# Substitutions in a nanobody designed against a *Halanaerobium* protein

The target was a substrate-binding family protein from *Halanaerobium saccharolyticum*.

Target sequence: MLKYFYAMLVTRYKESLELDHKIFDLYEEGLGIVYIDRINKYNSEAIATVLSDRKAGSQMMVNKFITMGHKKIAYVGNIESERFMGYKKAFQENNFKLQDDFIYNTGWNDGYRVGTIAAKKIIKAEKRPTGVVCFNDQVAVGLVQCLQKNDIKVPAEISVSGFDNIEISEYFSPALTTVDIPKRTLARKAVELFVEMIKNKNTADQKRQFIYPVELKYRDSIRKIKQ

Starting nanobody, numbered sequentially along the chain: QVQLVESGGGLVQAGGSLRLSCAASGFTDEILIMHWYRQAPGKEREWVAAIILLVDYTHYADSVKGRFTISRDNAKNTVYLQMNSLKPEDTAVYYCNVFTLSDDGPFDFYWGQGTQVTVSS

Predicted complex (target, then binder):
Amino acid sequence: MLKYFYAMLVTRYKESLELDHKIFDLYEEGLGIVYIDRINKYNSEAIATVLSDRKAGSQMMVNKFITMGHKKIAYVGNIESERFMGYKKAFQENNFKLQDDFIYNTGWNDGYRVGTIAAKKIIKAEKRPTGVVCFNDQVAVGLVQCLQKNDIKVPAEISVSGFDNIEISEYFSPALTTVDIPKRTLARKAVELFVEMIKNKNTADQKRQFIYPVELKYRDSIRKIKQ
Amino acid sequence: QVQLVESGGGLVQAGGSLRLSCAASGFTDEILIMHWYRQAPGKEREWVAAIILLVDYTHYADSVKGRFTISRDNAKNTVYLQMNSLKPEDTAVYYCNVFTLSDDGPFDFYWGQGTQVTVSS
């Protein structure tokens, strides 16, 4: 987060309800604020926000696993996230029952090490999934690396997907199936809103939320399974 | 590697001028905003000026309006801060800051090491 005396761009580096509350107080005092690819959890409707459609992205990914024949599909990530809501929605739409054994809640923890920890739990579990939908690419990479070190083949034994389409996802082995977010589109819109706030006044009735579609990037980390 | 290198600082008499440079290298993506910040001894870091490169828009803190000018070289990833009519209160370490796209997420901030400006009365 970078403070800029009468305007602020807020990114997803750190999330907390306390911080979001403080930022909302600044908004009420008249500070121009734009959230990029995250939501103010204290009050999301008032503050200008530019988002990728994370729920639709995860929903699309889970549906891809289902159409490829997977029934035992795990989630690794924060269960309070839009991505988990997309996972649940895909299960609901396909009449799949959520199984607690396949939900690996990471809370606010993130990164490659989170993936390693989740892989170790999956290896020890009595029920092993055939597919794993990870919160993001870093978690997915850490998970795959740990599975491979334990002689579990990806995608042959366990299929894995990520989110964000970060650079390593294309060059990893196997190349990671993920969700591509329109980073440049989000950036341009956020900066345009930010400058508009610096130059001009906004009315209370102006549209504040801009949600942009995402694309599934199919690569080598998931496989079709026969029933 | 991403690098930001500030230069052009030094000692100057009150009423004098200095031109700071911030040279950016190693960035693989478009730089969106460049800033100058400053930090006087015993004080918090404060924002000075910004250039919003996407729309070629400049903005200044009230304390420096009319005295400082931020600009860029369109052919280079280099931003300048022309500081005129300098006052002892302008004495600080001046930092360059860049906001850009990130390979590991949508956005990131990068800081330079800083350059010392000292204005004597």

Nothing was measured experimentally; all structures and binding effects were computational predictions.

## 1. p.Ile52Tyr

Binder Ile52, in CDR2, lay against the target's helical residues Phe194 and Val195. With p.Ile52Tyr, predicted binding improved over the starting design, and this mutant became the parent.

Tyr52 kept those contacts and added target Val191 and Ile198, suggesting that its ring covered more of this hydrophobic helix face. Elsewhere, hydrogen bonds formed to target Arg188 and Glu167, while binder Asp29 lost its salt bridge to target Arg184.

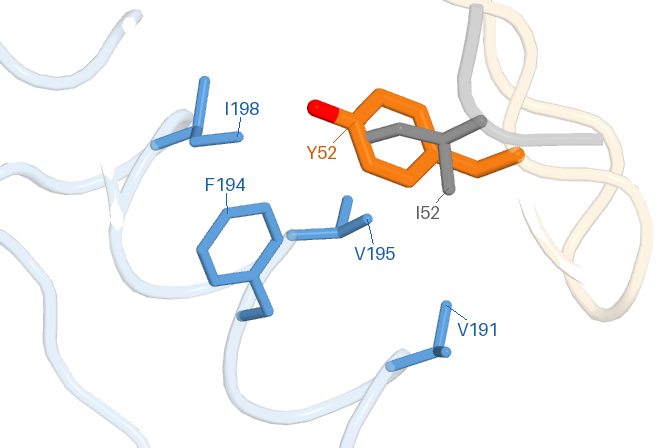
The p.Ile52Tyr site, with the old side chain in gray, the new one in orange, and target Val191, Phe194, Val195 and Ile198 in blue. These views use one predicted model apiece and draw its polar contacts as dashes; the text counts only contacts that most of the models share.

## 2. p.Val55Tyr

Binder Val55, also in CDR2, contacted target Val191. Swapping in tyrosine was predicted to leave the nanobody a weaker binder, and the parent was kept.

The mutant could not be placed reliably on the target. The larger ring may have been hard to accommodate, but no contacts were available to confirm this.

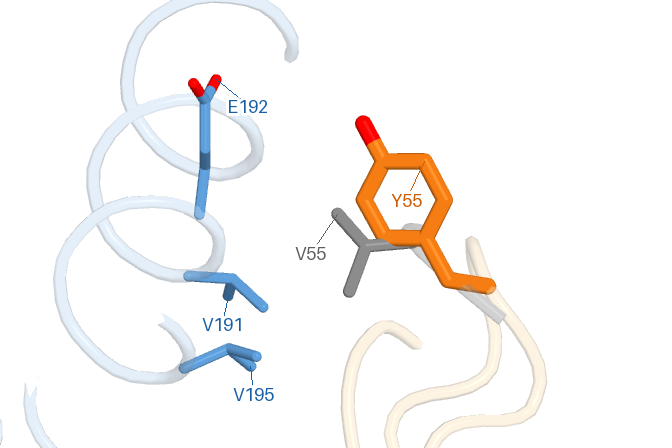
The p.Val55Tyr site with target Val191, Glu192 and Val195.

## 3. p.Tyr52His and p.Phe107Leu

Binder Tyr52 covered target Val191, Phe194, Val195 and Ile198, while Phe107 in CDR3 met target Thr11, Ile36 and Ala187. Modeling suggested that, upon p.Tyr52His and p.Phe107Leu, the binder lost a great deal of affinity. Neither was carried forward.

No dependable binding mode emerged. Both replacements offered less hydrophobic surface, a plausible cause, although their effects could not be separated.

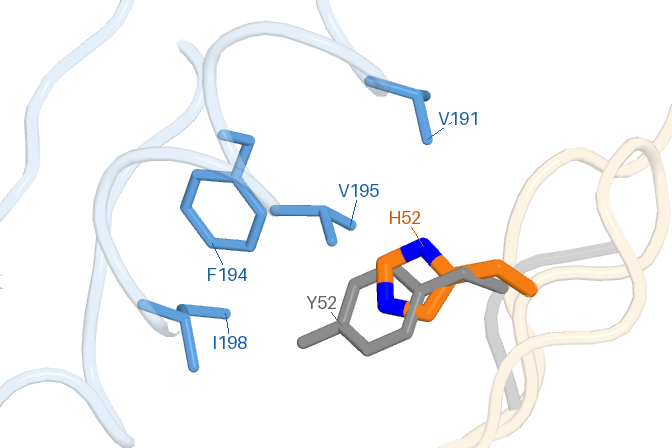
The p.Tyr52His site, with the mutant laid onto the parent's pose, beside target Val191, Phe194, Val195 and Ile198.

## 4. p.Phe107Ile and p.Asp108Phe

In CDR3, Phe107 rested on target Thr11, Ile36 and Ala187, whereas its neighbor Asp108 had no persistent partner. With p.Phe107Ile and p.Asp108Phe, computed binding deteriorated versus the parent, and both were dropped.

The mutant's placement was too uncertain to assign contacts. An aromatic ring at position 108 apparently could not stand in for one at 107, though either substitution could have caused the loss.

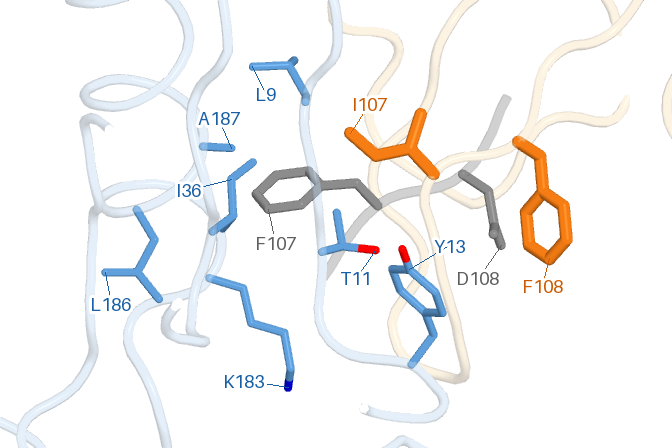
The p.Phe107Ile and p.Asp108Phe sites with target residues including Thr11, Ile36, Leu186 and Ala187.

## 5. p.His35Trp

Binder His35, in CDR1, made no lasting contact with the target. Swapping in tryptophan was predicted to make the nanobody a stronger binder, and this mutant became the parent.

Trp35 only grazed target Leu9, and binder Asp103 lost its hydrogen bond to the backbone of target Glu167. These contacts did not explain the gain; the large indole may have filled space or supported neighboring binder residues.

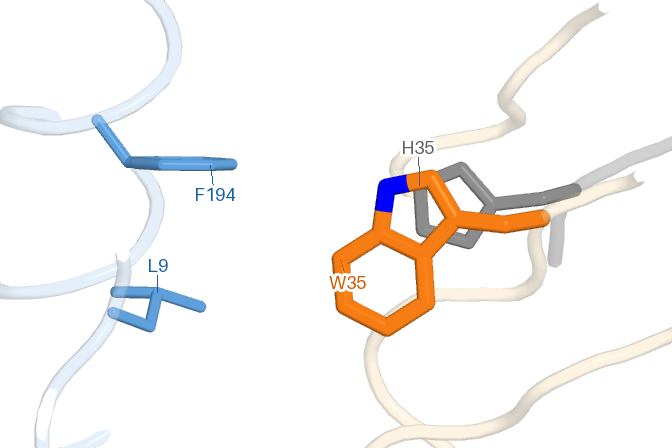
The p.His35Trp site with target Leu9 and Phe194.

## 6. p.Phe107Ile

Binder Phe107 still contacted target Thr11, Ile36 and Ala187. Modeling suggested that, upon p.Phe107Ile alone, the binder lost affinity, so phenylalanine was retained.

Ile107 reached target Ile36 and Ala187 but not Thr11, and CDR2 contacts also shifted. The shorter, branched side chain probably could not span the surface covered by the flat ring.

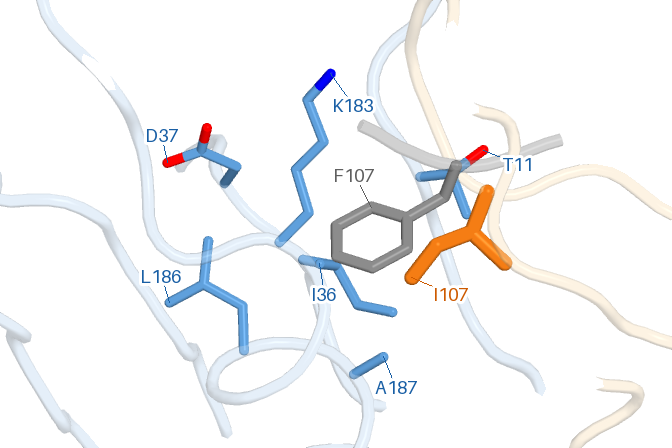
The p.Phe107Ile site with target residues including Thr11, Ile36 and Ala187.

## 7. p.Phe99Thr

Binder Phe99, in CDR3, sat against target Leu9, Thr11 and Ile36. With p.Phe99Thr, predicted binding held roughly steady, and the parent was kept.

Thr99 had no stable target contact. However, binder Trp35, Leu101 and Asp103 gained contacts with target Phe194, Arg184 and Ile166, respectively, which may have offset the packing lost here and around target Ala187 and Val191.

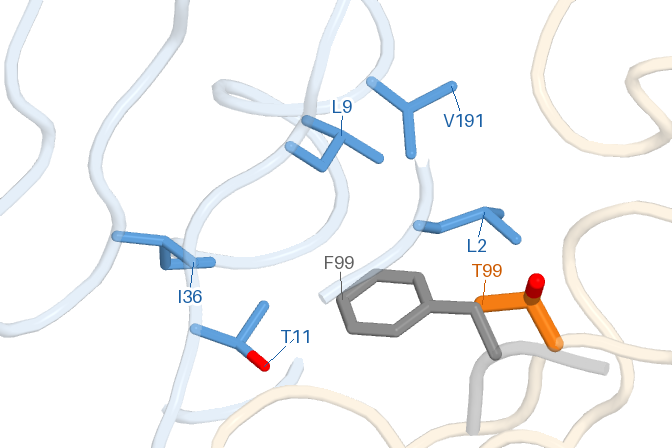
The p.Phe99Thr site with target Leu2, Leu9, Thr11, Ile36 and Val191.

## 8. p.Trp35Phe

Binder Trp35 had only marginal contact with target Leu9. Swapping in phenylalanine was predicted to leave the nanobody a weaker binder, so tryptophan stayed.

Phe35 did not engage the target consistently, and binder Pro106 lost contact with target Asp37. Since tryptophan outperformed both histidine and phenylalanine, its greater size probably mattered more than aromaticity alone.

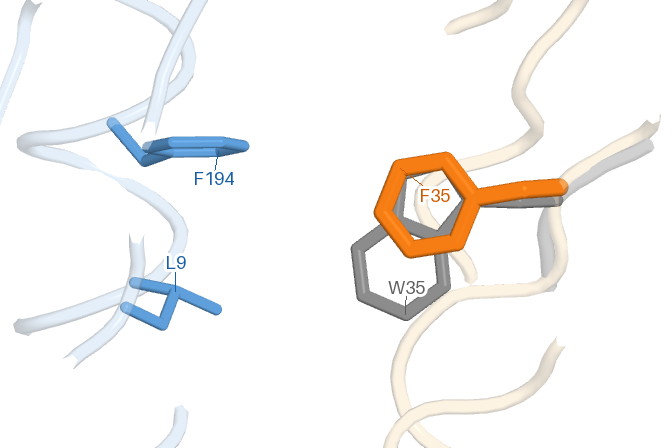
The p.Trp35Phe site with target Leu9 and Phe194.

## 9. p.Asp104Ser

Binder Asp104, in CDR3, formed a backbone hydrogen bond with target Gln138. Modeling suggested that, upon p.Asp104Ser, the binder retained about the same affinity. The substitution was not adopted.

Ser104 made the same bond. An interaction through the backbone would explain why the negative charge appeared dispensable.

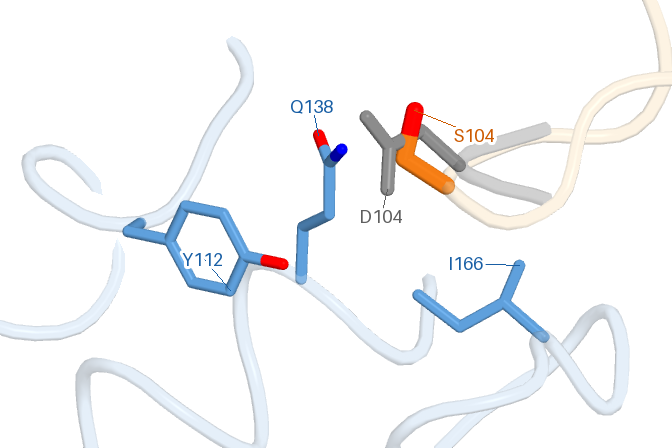
The p.Asp104Ser site with target Tyr112, Gln138 and Ile166.

## 10. p.Tyr52Leu

Binder Tyr52 lay across target Val191, Phe194, Val195 and Ile198. With p.Tyr52Leu, modeled binding deteriorated versus the parent, which remained in place.

Leu52 preserved these contacts except the one with Ile198, which the original isoleucine had also missed. Hydrophobicity alone therefore seemed insufficient, and tyrosine's longer reach was the likely advantage.

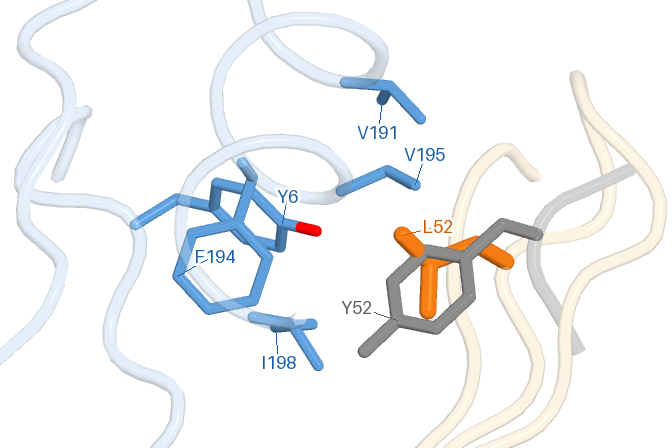
The p.Tyr52Leu site with target Tyr6, Val191, Phe194, Val195 and Ile198.

## 11. p.Leu54Tyr and p.Gly105Asp

Binder Leu54, in CDR2, contacted target Ala187 and Arg188, with a backbone hydrogen bond to the latter. Gly105, in CDR3, brushed target Ile166 and Lys183. Swapping in p.Leu54Tyr and p.Gly105Asp was predicted to yield a stronger binder, and both passed into the new parent.

Tyr54 lay against target Arg188 and Glu192 and hydrogen-bonded to Glu192, while Asp105 only skimmed target Arg12 and Tyr13. Binder Asp29 and Glu30 gained salt bridges to target Lys183 and Arg188, respectively. A ring bearing a hydroxyl plausibly suited this charged side of the helix, but neither substitution was tested alone.

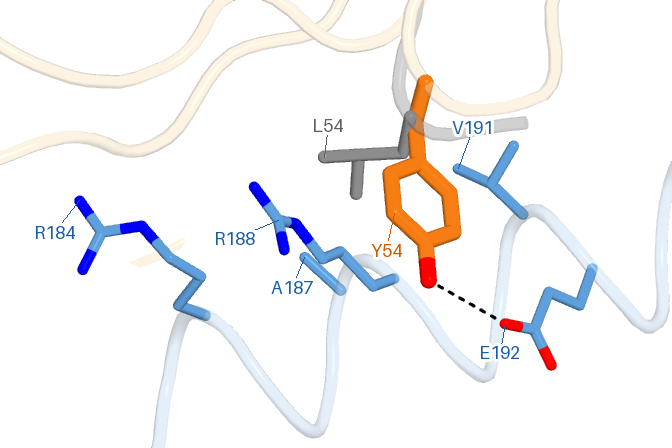
The p.Leu54Tyr site with target Arg184, Ala187, Arg188, Val191 and Glu192.

## 12. p.Asp104Trp

In this parent, binder Asp104 made only glancing contact with target Gln138 and Ile166. Modeling suggested that, upon p.Asp104Trp, the binder lost affinity, and the mutant was set aside.

Trp104 reached target Tyr112, and binder Pro106 gained contact with target Asp164, so the contacts did not account for the loss. Given that serine had been tolerated, this loop position may have preferred a small polar residue.

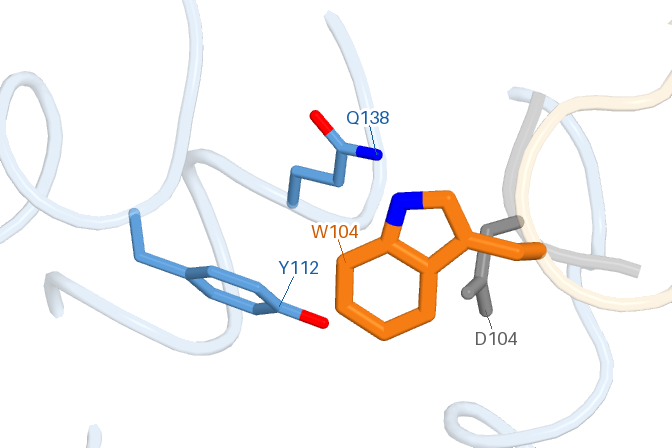
The p.Asp104Trp site with target Tyr112 and Gln138.

## 13. p.Phe107Ile

Binder Phe107 now contacted target Lys183 and Leu186 as well as Thr11, Ile36 and Ala187. With p.Phe107Ile in this background, predicted binding deteriorated sharply, and the parent was kept.

Ile107 held only target Thr11. Target Lys183 also lost its salt bridge with binder Asp29 and its backbone hydrogen bond with binder Ser102. The penalty exceeded that in mutant 6, perhaps because the ring now supported a wider network of interactions.

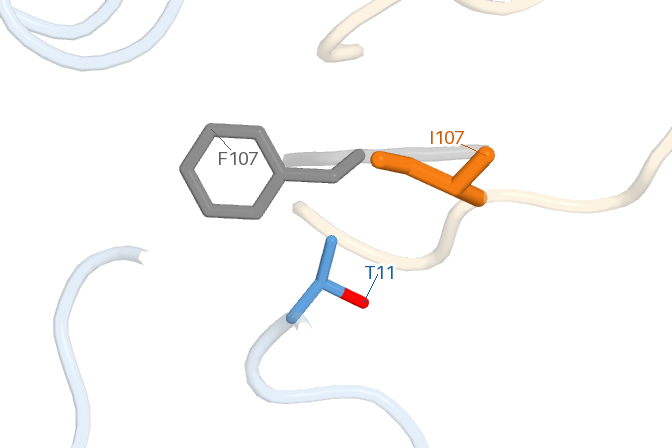
The p.Phe107Ile site with target Thr11, with the parent laid onto the mutant's pose.

## 14. p.Pro106Leu and p.Phe107Ile

In CDR3, Pro106 touched target Arg12, Ile181 and Lys183, while Phe107 touched target Thr11, Ile36, Lys183, Leu186 and Ala187. Swapping in p.Pro106Leu and p.Phe107Ile was predicted to leave a weaker binder, and neither was kept.

Leu106 met target Arg12, Ile36 and Lys183, and Ile107 met target Thr11, Ile36 and Ala187. The links from binder Asp29 and Ser102 to target Lys183 were again lost. The decline was smaller than with p.Phe107Ile alone, so leucine may have partly replaced the ring's packing.

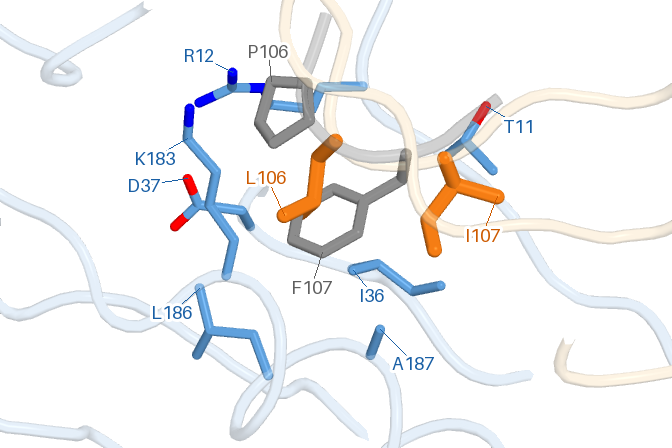
The p.Pro106Leu and p.Phe107Ile sites with target residues including Thr11, Arg12, Ile36, Lys183 and Ala187.

## 15. p.Pro106Leu

Binder Pro106 sat among target Arg12, Ile181 and Lys183. Modeling suggested that, upon p.Pro106Leu alone, the binder lost affinity, so proline was retained.

Leu106 kept target Ile181 and Lys183 but lost Arg12, and the backbone hydrogen bond between binder Ser102 and target Lys183 disappeared. Proline's rigid ring probably helped shape CDR3 for these interactions.

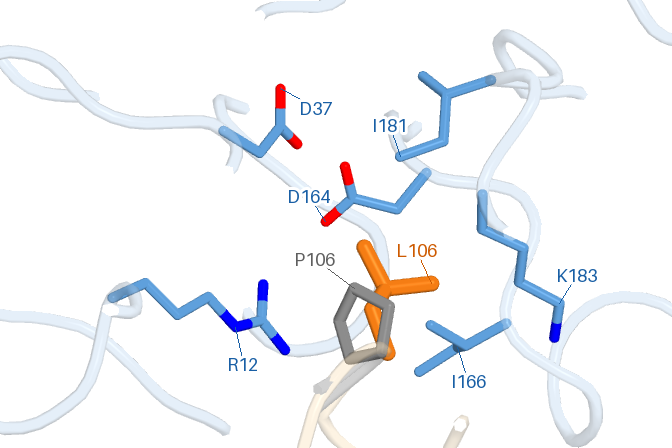
The p.Pro106Leu site with target residues including Arg12, Ile181 and Lys183.

## The final design and the target's preferences

The best design was mutant 11, which carried p.His35Trp, p.Ile52Tyr, p.Leu54Tyr and p.Gly105Asp. Its predicted binding was far better than that of the starting nanobody, and its interface was modeled with moderate confidence.

Final sequence: QVQLVESGGGLVQAGGSLRLSCAASGFTDEILIMWWYRQAPGKEREWVAAIYLYVDYTHYADSVKGRFTISRDNAKNTVYLQMNSLKPEDTAVYYCNVFTLSDDDPFDFYWGQGTQVTVSS

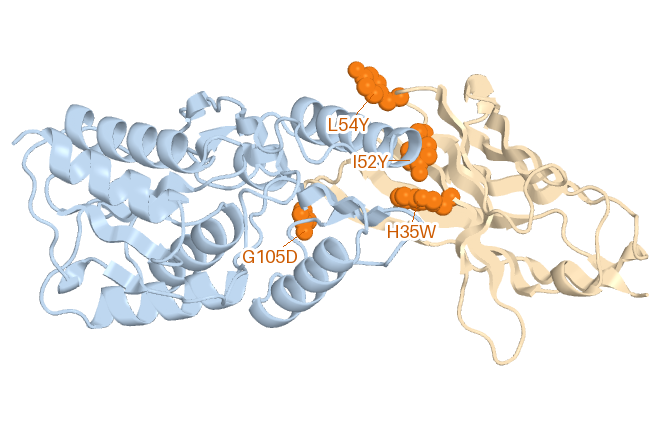
The final complex, with the target in pale blue, the binder in pale orange, and side chains that differ from the start as orange spheres.

The predictions favored aromatic binder residues against the target's hydrophobic surfaces. Tyr52 covered the target helix face from Val191 to Ile198, and Phe107 bridged target Thr11 and Ile36 to Lys183, Leu186 and Ala187. They also favored rigid Pro106 in CDR3 and bulky Trp35 in CDR1, which contacted target Tyr4 in the final model.

At the charged part of the helix, the favored design offered complementary polar groups. Binder Asp29 and Glu30 formed salt bridges across target Lys183, Arg184 and Arg188, and binder Ser102 and Asp103 also engaged Lys183. Binder Tyr54 hydrogen-bonded to target Glu192, although its predicted benefit was seen only together with Asp105.

The predictions disfavored aliphatic residues at binder positions 52 and 107, smaller rings at 35, tyrosine at 55, tryptophan at 104 and leucine in place of Pro106. Threonine at 99 and serine at 104 were tolerated in the parent tested, but brought no predicted gain.